Reshaping a minibinder against SdhE

Our binder covers a largely helical face of SdhE, an FAD assembly factor from Burkholderiales, where exposed hydrophobic side chains lie among charged residues and arginine-rich loops. Every structure and outcome here is computed rather than measured, so each binding verdict is a prediction from a modeled interface.

Here is the target: MTPPAAPSALPPQGGAPSGPAEPDPRRLLGSTDLSRLKWRCRRGLLENDLFIERFFQRHEASLTNRHADGMAVLMDLADNDLLDLLLCRREPEGELHRPEVIEVLGMLRARPPASAPAAP

And here is the starting binder, 63 residues forming two helices: PSEEEEEELERALEELLERMLRELDEVERRAGRRWRAEAERMFRRYAPEYYYLRRRRARRRRQ

Backbone model:
């Protein structure tokens, strides 16, 4: 009885550009990811909860993975630090100075009454 | 506390938040540069009811 020859392995076909893992930052959140984000954004201060509720009422149908990334950074802040940003008492600096954070912070803040600088 | 009581507490919180959101929009529209002071006054007025409902929900979850 002779053992069979070892099978030859074919090289894998190259060319699949999609890796696993990283979602497209511009893709809309699916319902599961949206629910998970909403749960993560539950806070303890009335003020924060109110701005966050308004944010979701205004924007949830258009939120993307990039928005979720920015929100996650803001939701790691202590409640009083987040509130200072929401009330426009401070501006994002340092680790908060990221495009995705600045974008969602602007969406969270109430739009002030329109007052473009006067052009002469 | 039952599932019905939990749903009632959640609905009461949602209704309270909707009232507060409507007032905040009015404050921001009307108050101009005084909007923070008026918003903070609004928050103080609603705070007892908001935190009461939240404490009731938290006690239910501990059970």
């Amino acid at each position: 009885m002779t053992p069979p020859a070892a099978p030859s392995a074919l090289p894998p076909q190259g060319g699949a550009p999609s890796g696993p893992a990283e979602p497209d930052p511009r893709r809309l959140l699916g319902s599961t990811d949206l629910s998970r984000l909403k749960w993560r954004c539950r806070r303890g201060l009335l003020e924060n909860d109110l701005f966050i509720e308004r944010f979701f009422q205004r924007h949830e149908a258009s939120l993307t993975n990039r928005h979720a990334d920015g929100m996650a950074v803001l939701m790691d802040l202590a409640d009083n630090d987040l509130l200072d940003l929401l009330l426009c008492r401070r501006e994002p600096e340092g680790e908060l100075h990221r495009p995705e954070v600045i974008e969602v912070l602007g969406m969270l803040r109430a739009r002030p009454p329109a007052s473009a600088p006067a052009a002469p | 506390p039952s599932e019905e009581e939990e749903e009632e507490l959640e609905r009461a919180l949602e209704e309270l938040l909707e009232r507060m959101l409507r007032e905040l929009d009015e404050v921001e529209r009307r108050a101009g540069r005084r909007w923070r002071a008026e918003a903070e006054r609004m928050f103080r007025r609603y705070a007892p009811e908001y935190y009461y409902l939240r404490r009731r929900r938290a006690r239910r979850r501990r059970q």

At each step, a script changes the current lead, and we compare the variant with that lead. Changed residues always belong to the binder, and the partners they touch belong to the target.

Step 1. We begin with L17M/E28M/E40M. Leu17 rests on the target's Leu50, while Glu28 and Glu40 form salt bridges with its Arg54 and Arg89. Per the model, binding moves sharply downward, and we keep the starting design. No reliable pose emerges. Removing both salt bridges is a plausible cause.

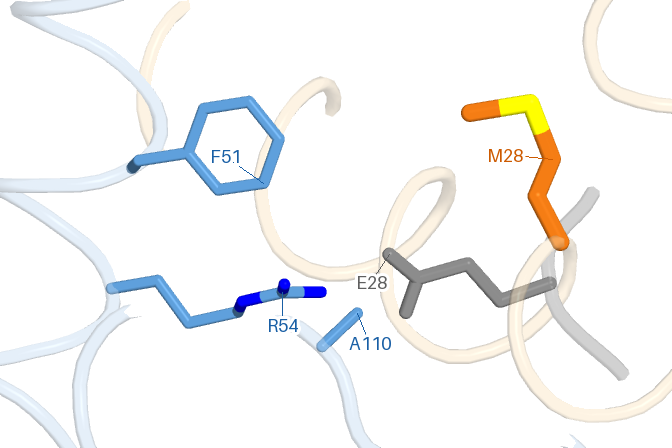
E28M, overlaid on the earlier pose near Phe51, Arg54 and Ala110, with the old side chain gray, the new one orange and target residues blue. The close-ups each come from a single predicted structure, whose polar contacts are dashed; the discussion ignores those that don't recur across predictions.

Step 2. Next comes L21I/F43M. Leu21 lies against the target's Leu50, Glu53 and Arg54, and Phe43 against its Glu47 and Leu50. The predicted verdict is favorable, and this becomes the current lead. Ile21 lets go of Leu50, Met43 keeps its predecessor's partners, and the binder's Leu24 now reaches the target's Arg54. The reshaped side chains may let the helices settle more snugly.

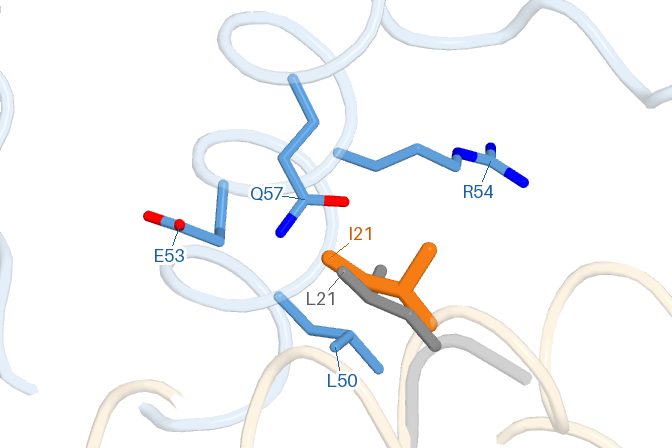
L21I with the target's Leu50, Glu53, Arg54 and Gln57.

Step 3. In R29A/M43F, Arg29 only grazes the target's Pro112, and Met43 covers its Glu47 and Leu50. Predicted binding is essentially unaffected, so the lead stays. Ala29 has no lasting partner, and Phe43 touches what methionine did. This hints that L21I supplied the previous gain, though R29A clouds the comparison.

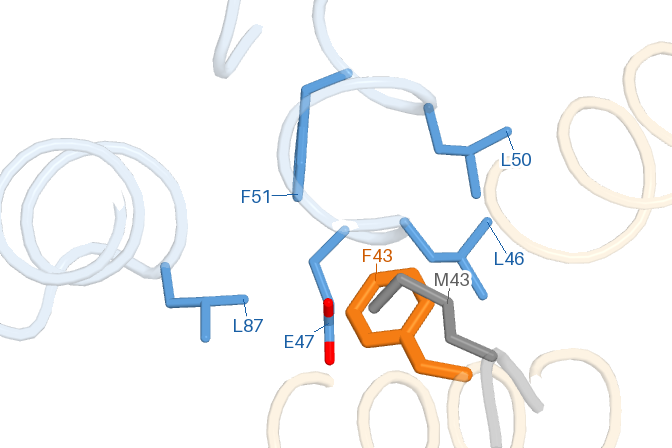
M43F with the target's Glu47, Leu50 and Phe51.

Step 4. Now take R29W/R57K/R61Q. Arg29 skims the target's Pro112, while Arg57 and Arg61 sit near its like-charged Arg42. Engagement likely remains steady in the model, and the lead stands. Trp29 finds the target's Ser115, Gln61 makes no lasting contact, and Lys57 keeps the positive charge near Arg42. The binder's Arg54 loses a backbone hydrogen bond to the target's Gly44, so small gains and losses may cancel.

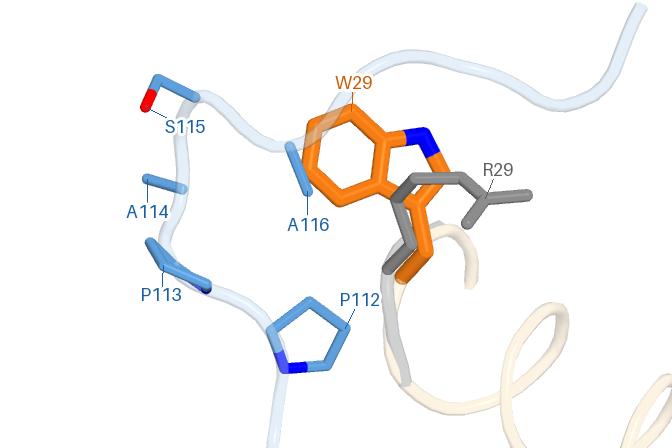
R29W with the target's Pro112 through Ala116.

Step 5. With M20I/E28N, we alter Met20, which nestles against the target's Leu46 and Leu50, and Glu28, which pairs with its Arg54 and leans on Arg111. Modeled binding drops steeply, and we discard the variant. It has no dependable pose. Branched isoleucine may fit the leucines poorly, and asparagine cannot form a salt bridge.

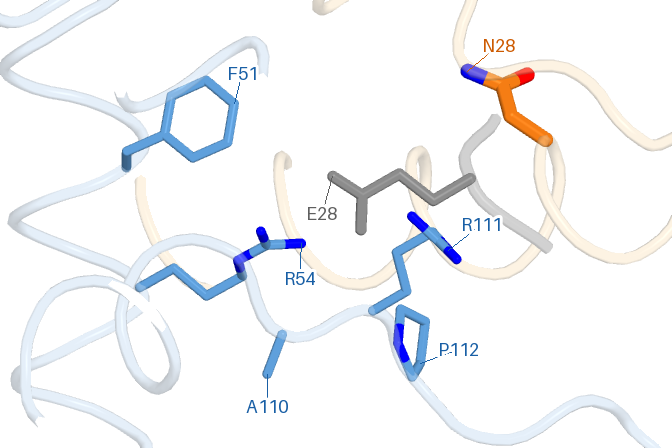
E28N, overlaid on the earlier pose near the target's Phe51, Arg54 and Arg111.

Step 6. Consider D25G/E40M/R54N. Asp25 pairs with the target's Arg54 and Arg58, and Glu40 touches its Leu87 and pairs with Arg89. The binder's Arg54 hydrogen-bonds to the backbone of Arg43 and Gly44. The computed verdict is neutral, leaving the lead in place. Those polar links disappear, but Met40 spreads across the target's Glu47, Leu83 and Leu87. Either this packing compensates or the links matter little.

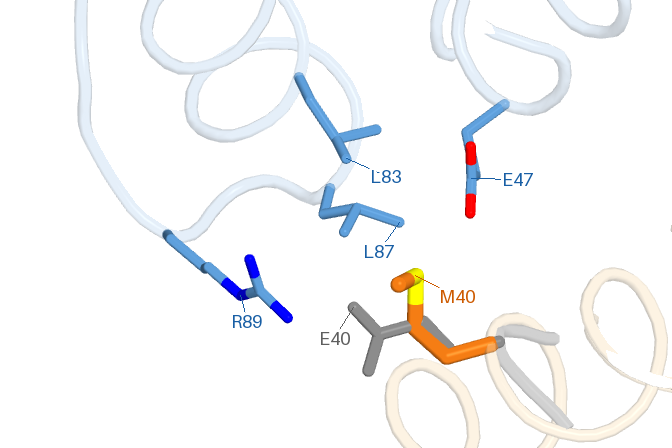
E40M with the target's Glu47, Leu83, Leu87 and Arg89.

Step 7. We turn to E18Y/R36I. Glu18 brushes the target's Gln57, while Arg36 lies along its Leu87 and Cys88 and hydrogen-bonds to their backbone. Predicted binding suffers, and neither change is kept. Tyr18 settles against Gln57, but Ile36 retains only Leu87. Losing the backbone bonds, which an isoleucine side chain cannot make, is the likelier cause.

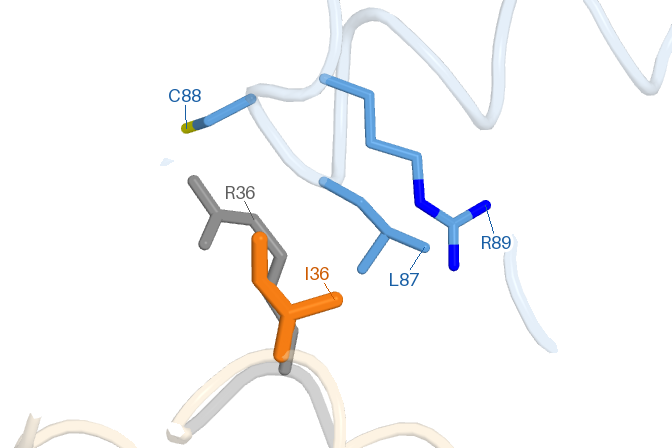
R36I with the target's Leu87, Cys88 and Arg89.

Step 8. Next is L24M/A47V/R61K. Leu24 sits against the target's Leu50, Phe51 and Arg54, Ala47 grazes its Leu46, and Arg61 lies near Arg42. Modeled engagement fades markedly, so the lead holds. Met24 no longer reaches Arg54, Val47 still only grazes Leu46, and Lys61 has no stable partner. These modest shifts do not explain so large a loss.

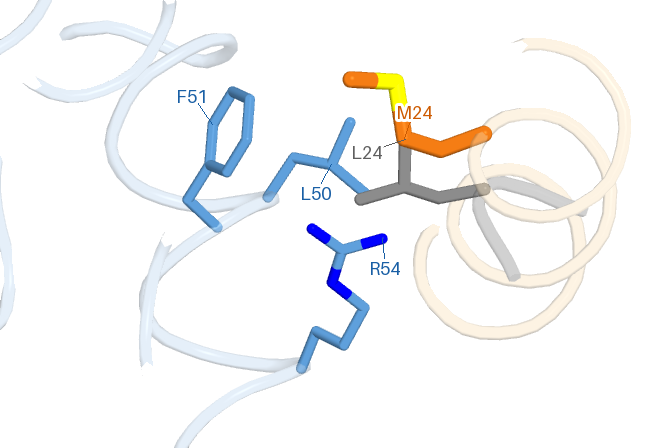
L24M with the target's Leu50, Phe51 and Arg54.

Step 9. In E18S/M20Y/M42V, Met20 covers the target's Leu46 and Leu50, while Glu18 and Met42 lightly touch its Gln57 and Leu50, respectively. Per the model, binding falls far below the lead, which we keep. No convincing pose appears. Met20 has the most contact to lose, so its rigid aromatic replacement is the main suspect.

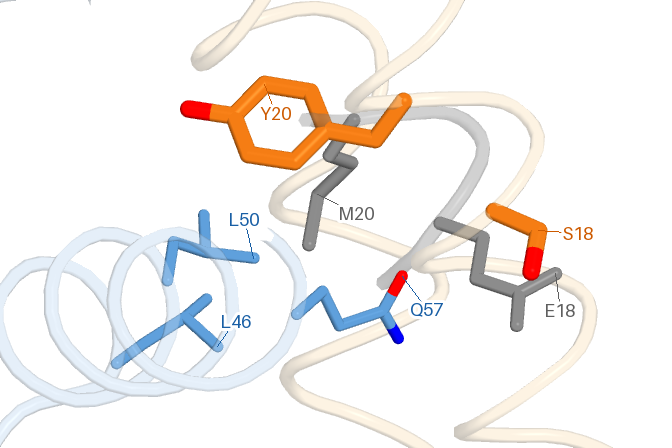
M20Y and E18S with the target's Leu46, Leu50 and Gln57.

Step 10. Now we try E40P/Y50W. Glu40 meets the target's Leu87 and Arg89, and Tyr50 rests on its Leu46 and Asp49, hydrogen-bonding to the latter. The predicted verdict is strongly unfavorable, and the lead stays. Trp50 adds contact with the target's Leu45 but loses the hydrogen bond, while Pro40 keeps only Leu87. Proline may also distort the binder's second helix.

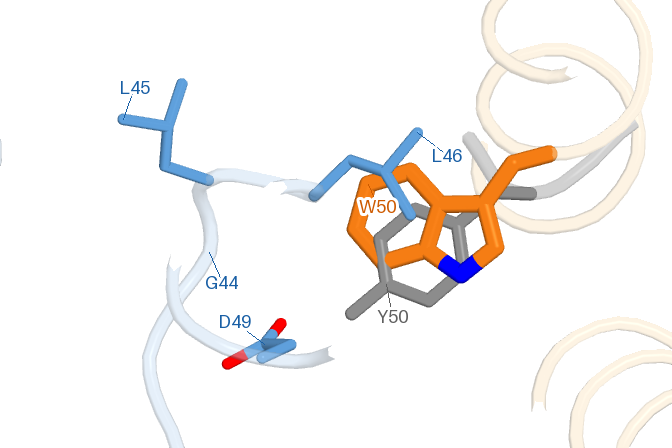
Y50W with the target's Leu45, Leu46 and Asp49.

Step 11. M20W/R61Q revisits Met20, on the target's Leu46 and Leu50, and Arg61, near its Arg42. Computed binding suffers badly, and we set the variant aside. The model cannot place it reliably. Since R61Q was tolerated in step 4, tryptophan is probably responsible, perhaps fitting poorly where flexible methionine can adapt.

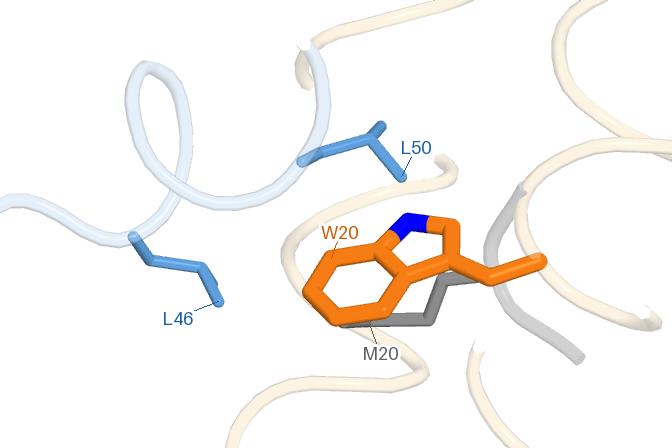
M20W with the target's Leu46 and Leu50.

Step 12. Take E28Q/M43Y/R61L. Glu28 engages the target's Arg54 and Arg111, Met43 its Glu47 and Leu50, and Arg61 neighbors Arg42. Engagement likely fades in the model, so the lead remains. Tyr43 keeps the same partners, and Leu61 has none. Gln28 hydrogen-bonds to the target's Arg54 and the backbone of Arg109, which may not make up for the lost salt bridge.

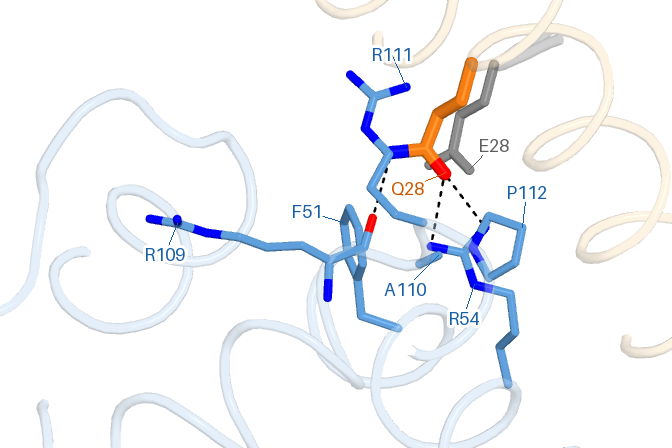
E28Q with the target's Arg54, Arg109 and Arg111.

Step 13. With L24A/R36Y, we replace Leu24, which meets the target's Leu50, Phe51 and Arg54, and Arg36, which holds the backbone of its Leu87 and Cys88. Modeled binding moves far downward, and we carry neither forward. The pose is uncertain. Alanine probably leaves a hydrophobic gap, and tyrosine is unlikely to reproduce arginine's hydrogen bonds.

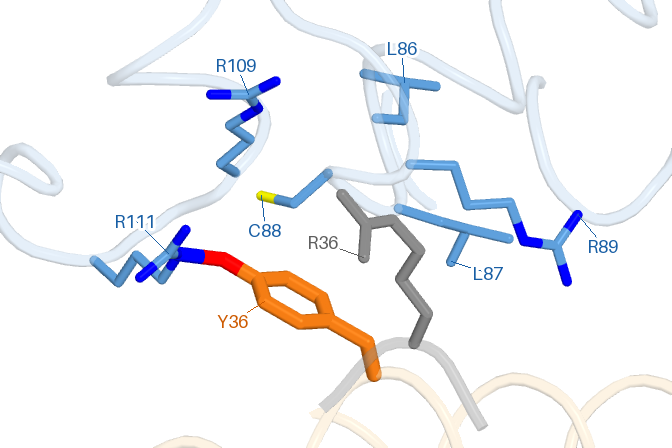
R36Y with the target's Leu87, Cys88 and Arg89.

Step 14. Next we test M20S/Y50F/R54L. Met20 contacts the target's Leu46 and Leu50, Tyr50 hydrogen-bonds to its Asp49, and the binder's Arg54 bonds to the backbone of Arg43 and Gly44. The computed verdict is heavily unfavorable, and the lead stands. No trustworthy pose results. Serine offers little hydrophobic surface, and the other side chains lose their hydrogen-bond donors, so any could contribute.

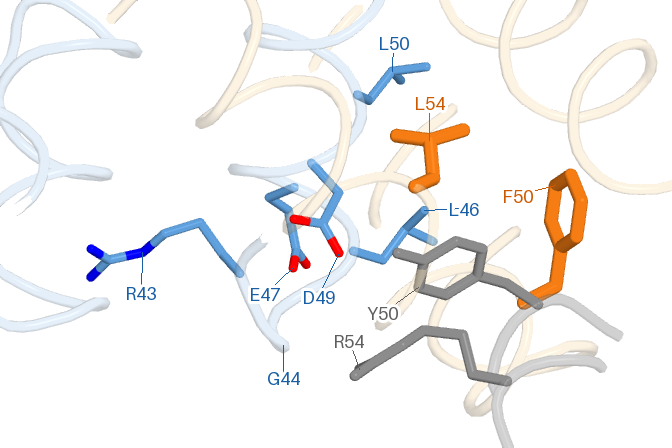
Y50F and R54L, overlaid on the earlier pose near the target's Arg43, Gly44, Leu46 and Asp49.

Step 15. In E18I/M20Y/R54E, Glu18 skims the target's Gln57, Met20 covers its Leu46 and Leu50, and the binder's Arg54 reaches Arg43 and Gly44. Predicted binding suffers severely, so the lead is unchanged. Again there is no firm pose. M20Y is shared with step 9, and Glu54 may also be repelled by the target's Asp49.

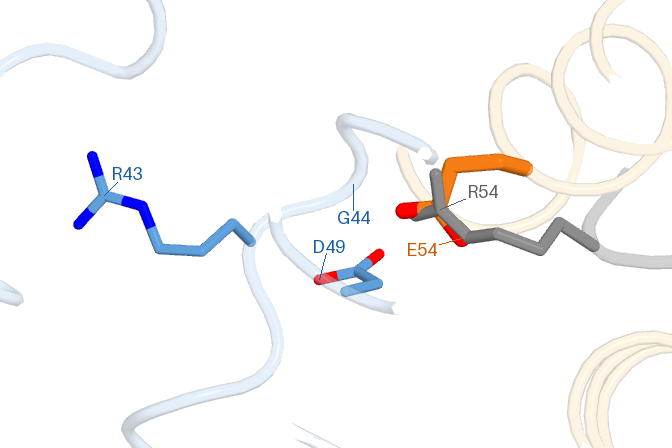
R54E with the target's Arg43, Gly44 and Asp49.

Step 16. Consider E28D/Y50H. Glu28 pairs with the target's Arg54, and Tyr50 lies on its Leu46 and bonds to Asp49. Modeled engagement fades sharply, and we keep the lead. The variant has no settled pose. Aspartate preserves the charge, but both replacements are shorter and may fail to reach their partners.

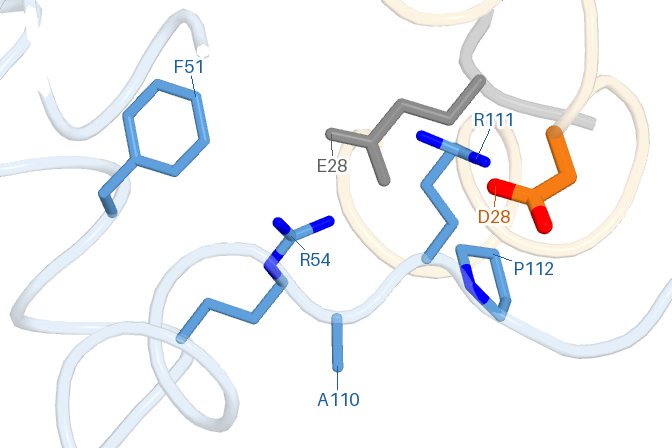
E28D, overlaid on the earlier pose near the target's Phe51, Arg54 and Arg111.

Step 17. We come to L17M/R30N/E40M. Leu17 touches the target's Leu50 and Glu53, Arg30 has no stable partner, and Glu40 meets Leu87 and Arg89. Per the model, binding moves upward, and this becomes the current lead. Met17 keeps the same partners, Asn30 has none, and Met40 trades the salt bridge for packing against the target's Glu47 and Leu87. Removing an acid near Glu47 may help, though no change is isolated. Both methionines also appeared in step 1, which points to E28M as the problem there, albeit in a different background.

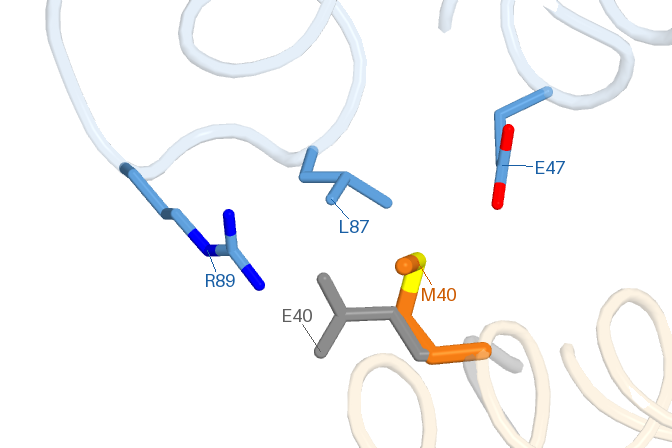
E40M with the target's Glu47, Leu87 and Arg89.

That lead is the best design overall. It carries L17M/L21I/R30N/E40M/F43M and is predicted to bind far better than the start: PSEEEEEELERALEELMERMIRELDEVERNAGRRWRAEAMRMMRRYAPEYYYLRRRRARRRRQ

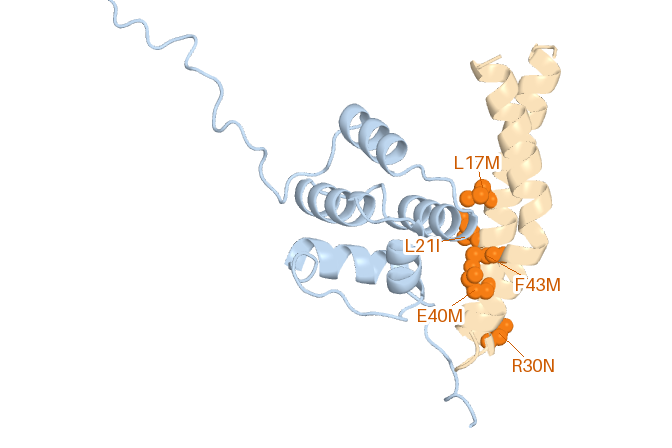
The final complex, with the target pale blue, the binder pale orange and side chains that differ from the start as orange spheres.

So what does this target want? The predictions favor hydrophobic cover for its Leu46, Leu50 and Phe51, supplied by the binder's Met20, Leu24 and methionine or phenylalanine at 43, with Met17 and Ile21 alongside. The binder's Trp35 and Met40 cover the target's Leu87.

Around that core, they favor the binder's Glu28 paired with the target's Arg54, Arg36 bonded to the backbone of Leu87 and Cys88, and Tyr50 bonded to Asp49. The binder's Tyr51 also holds the backbone of Leu46, but is untested. Binder positions 25, 29, 54, 57 and 61 each tolerate at least one replacement.

The predictions argue against proline at binder position 40 and against replacing Met20, Leu24, Glu28, Arg36 or Tyr50, even with close relatives. Because changes always come in groups, these remain inferences, with the clearest case against a bulky aromatic at position 20.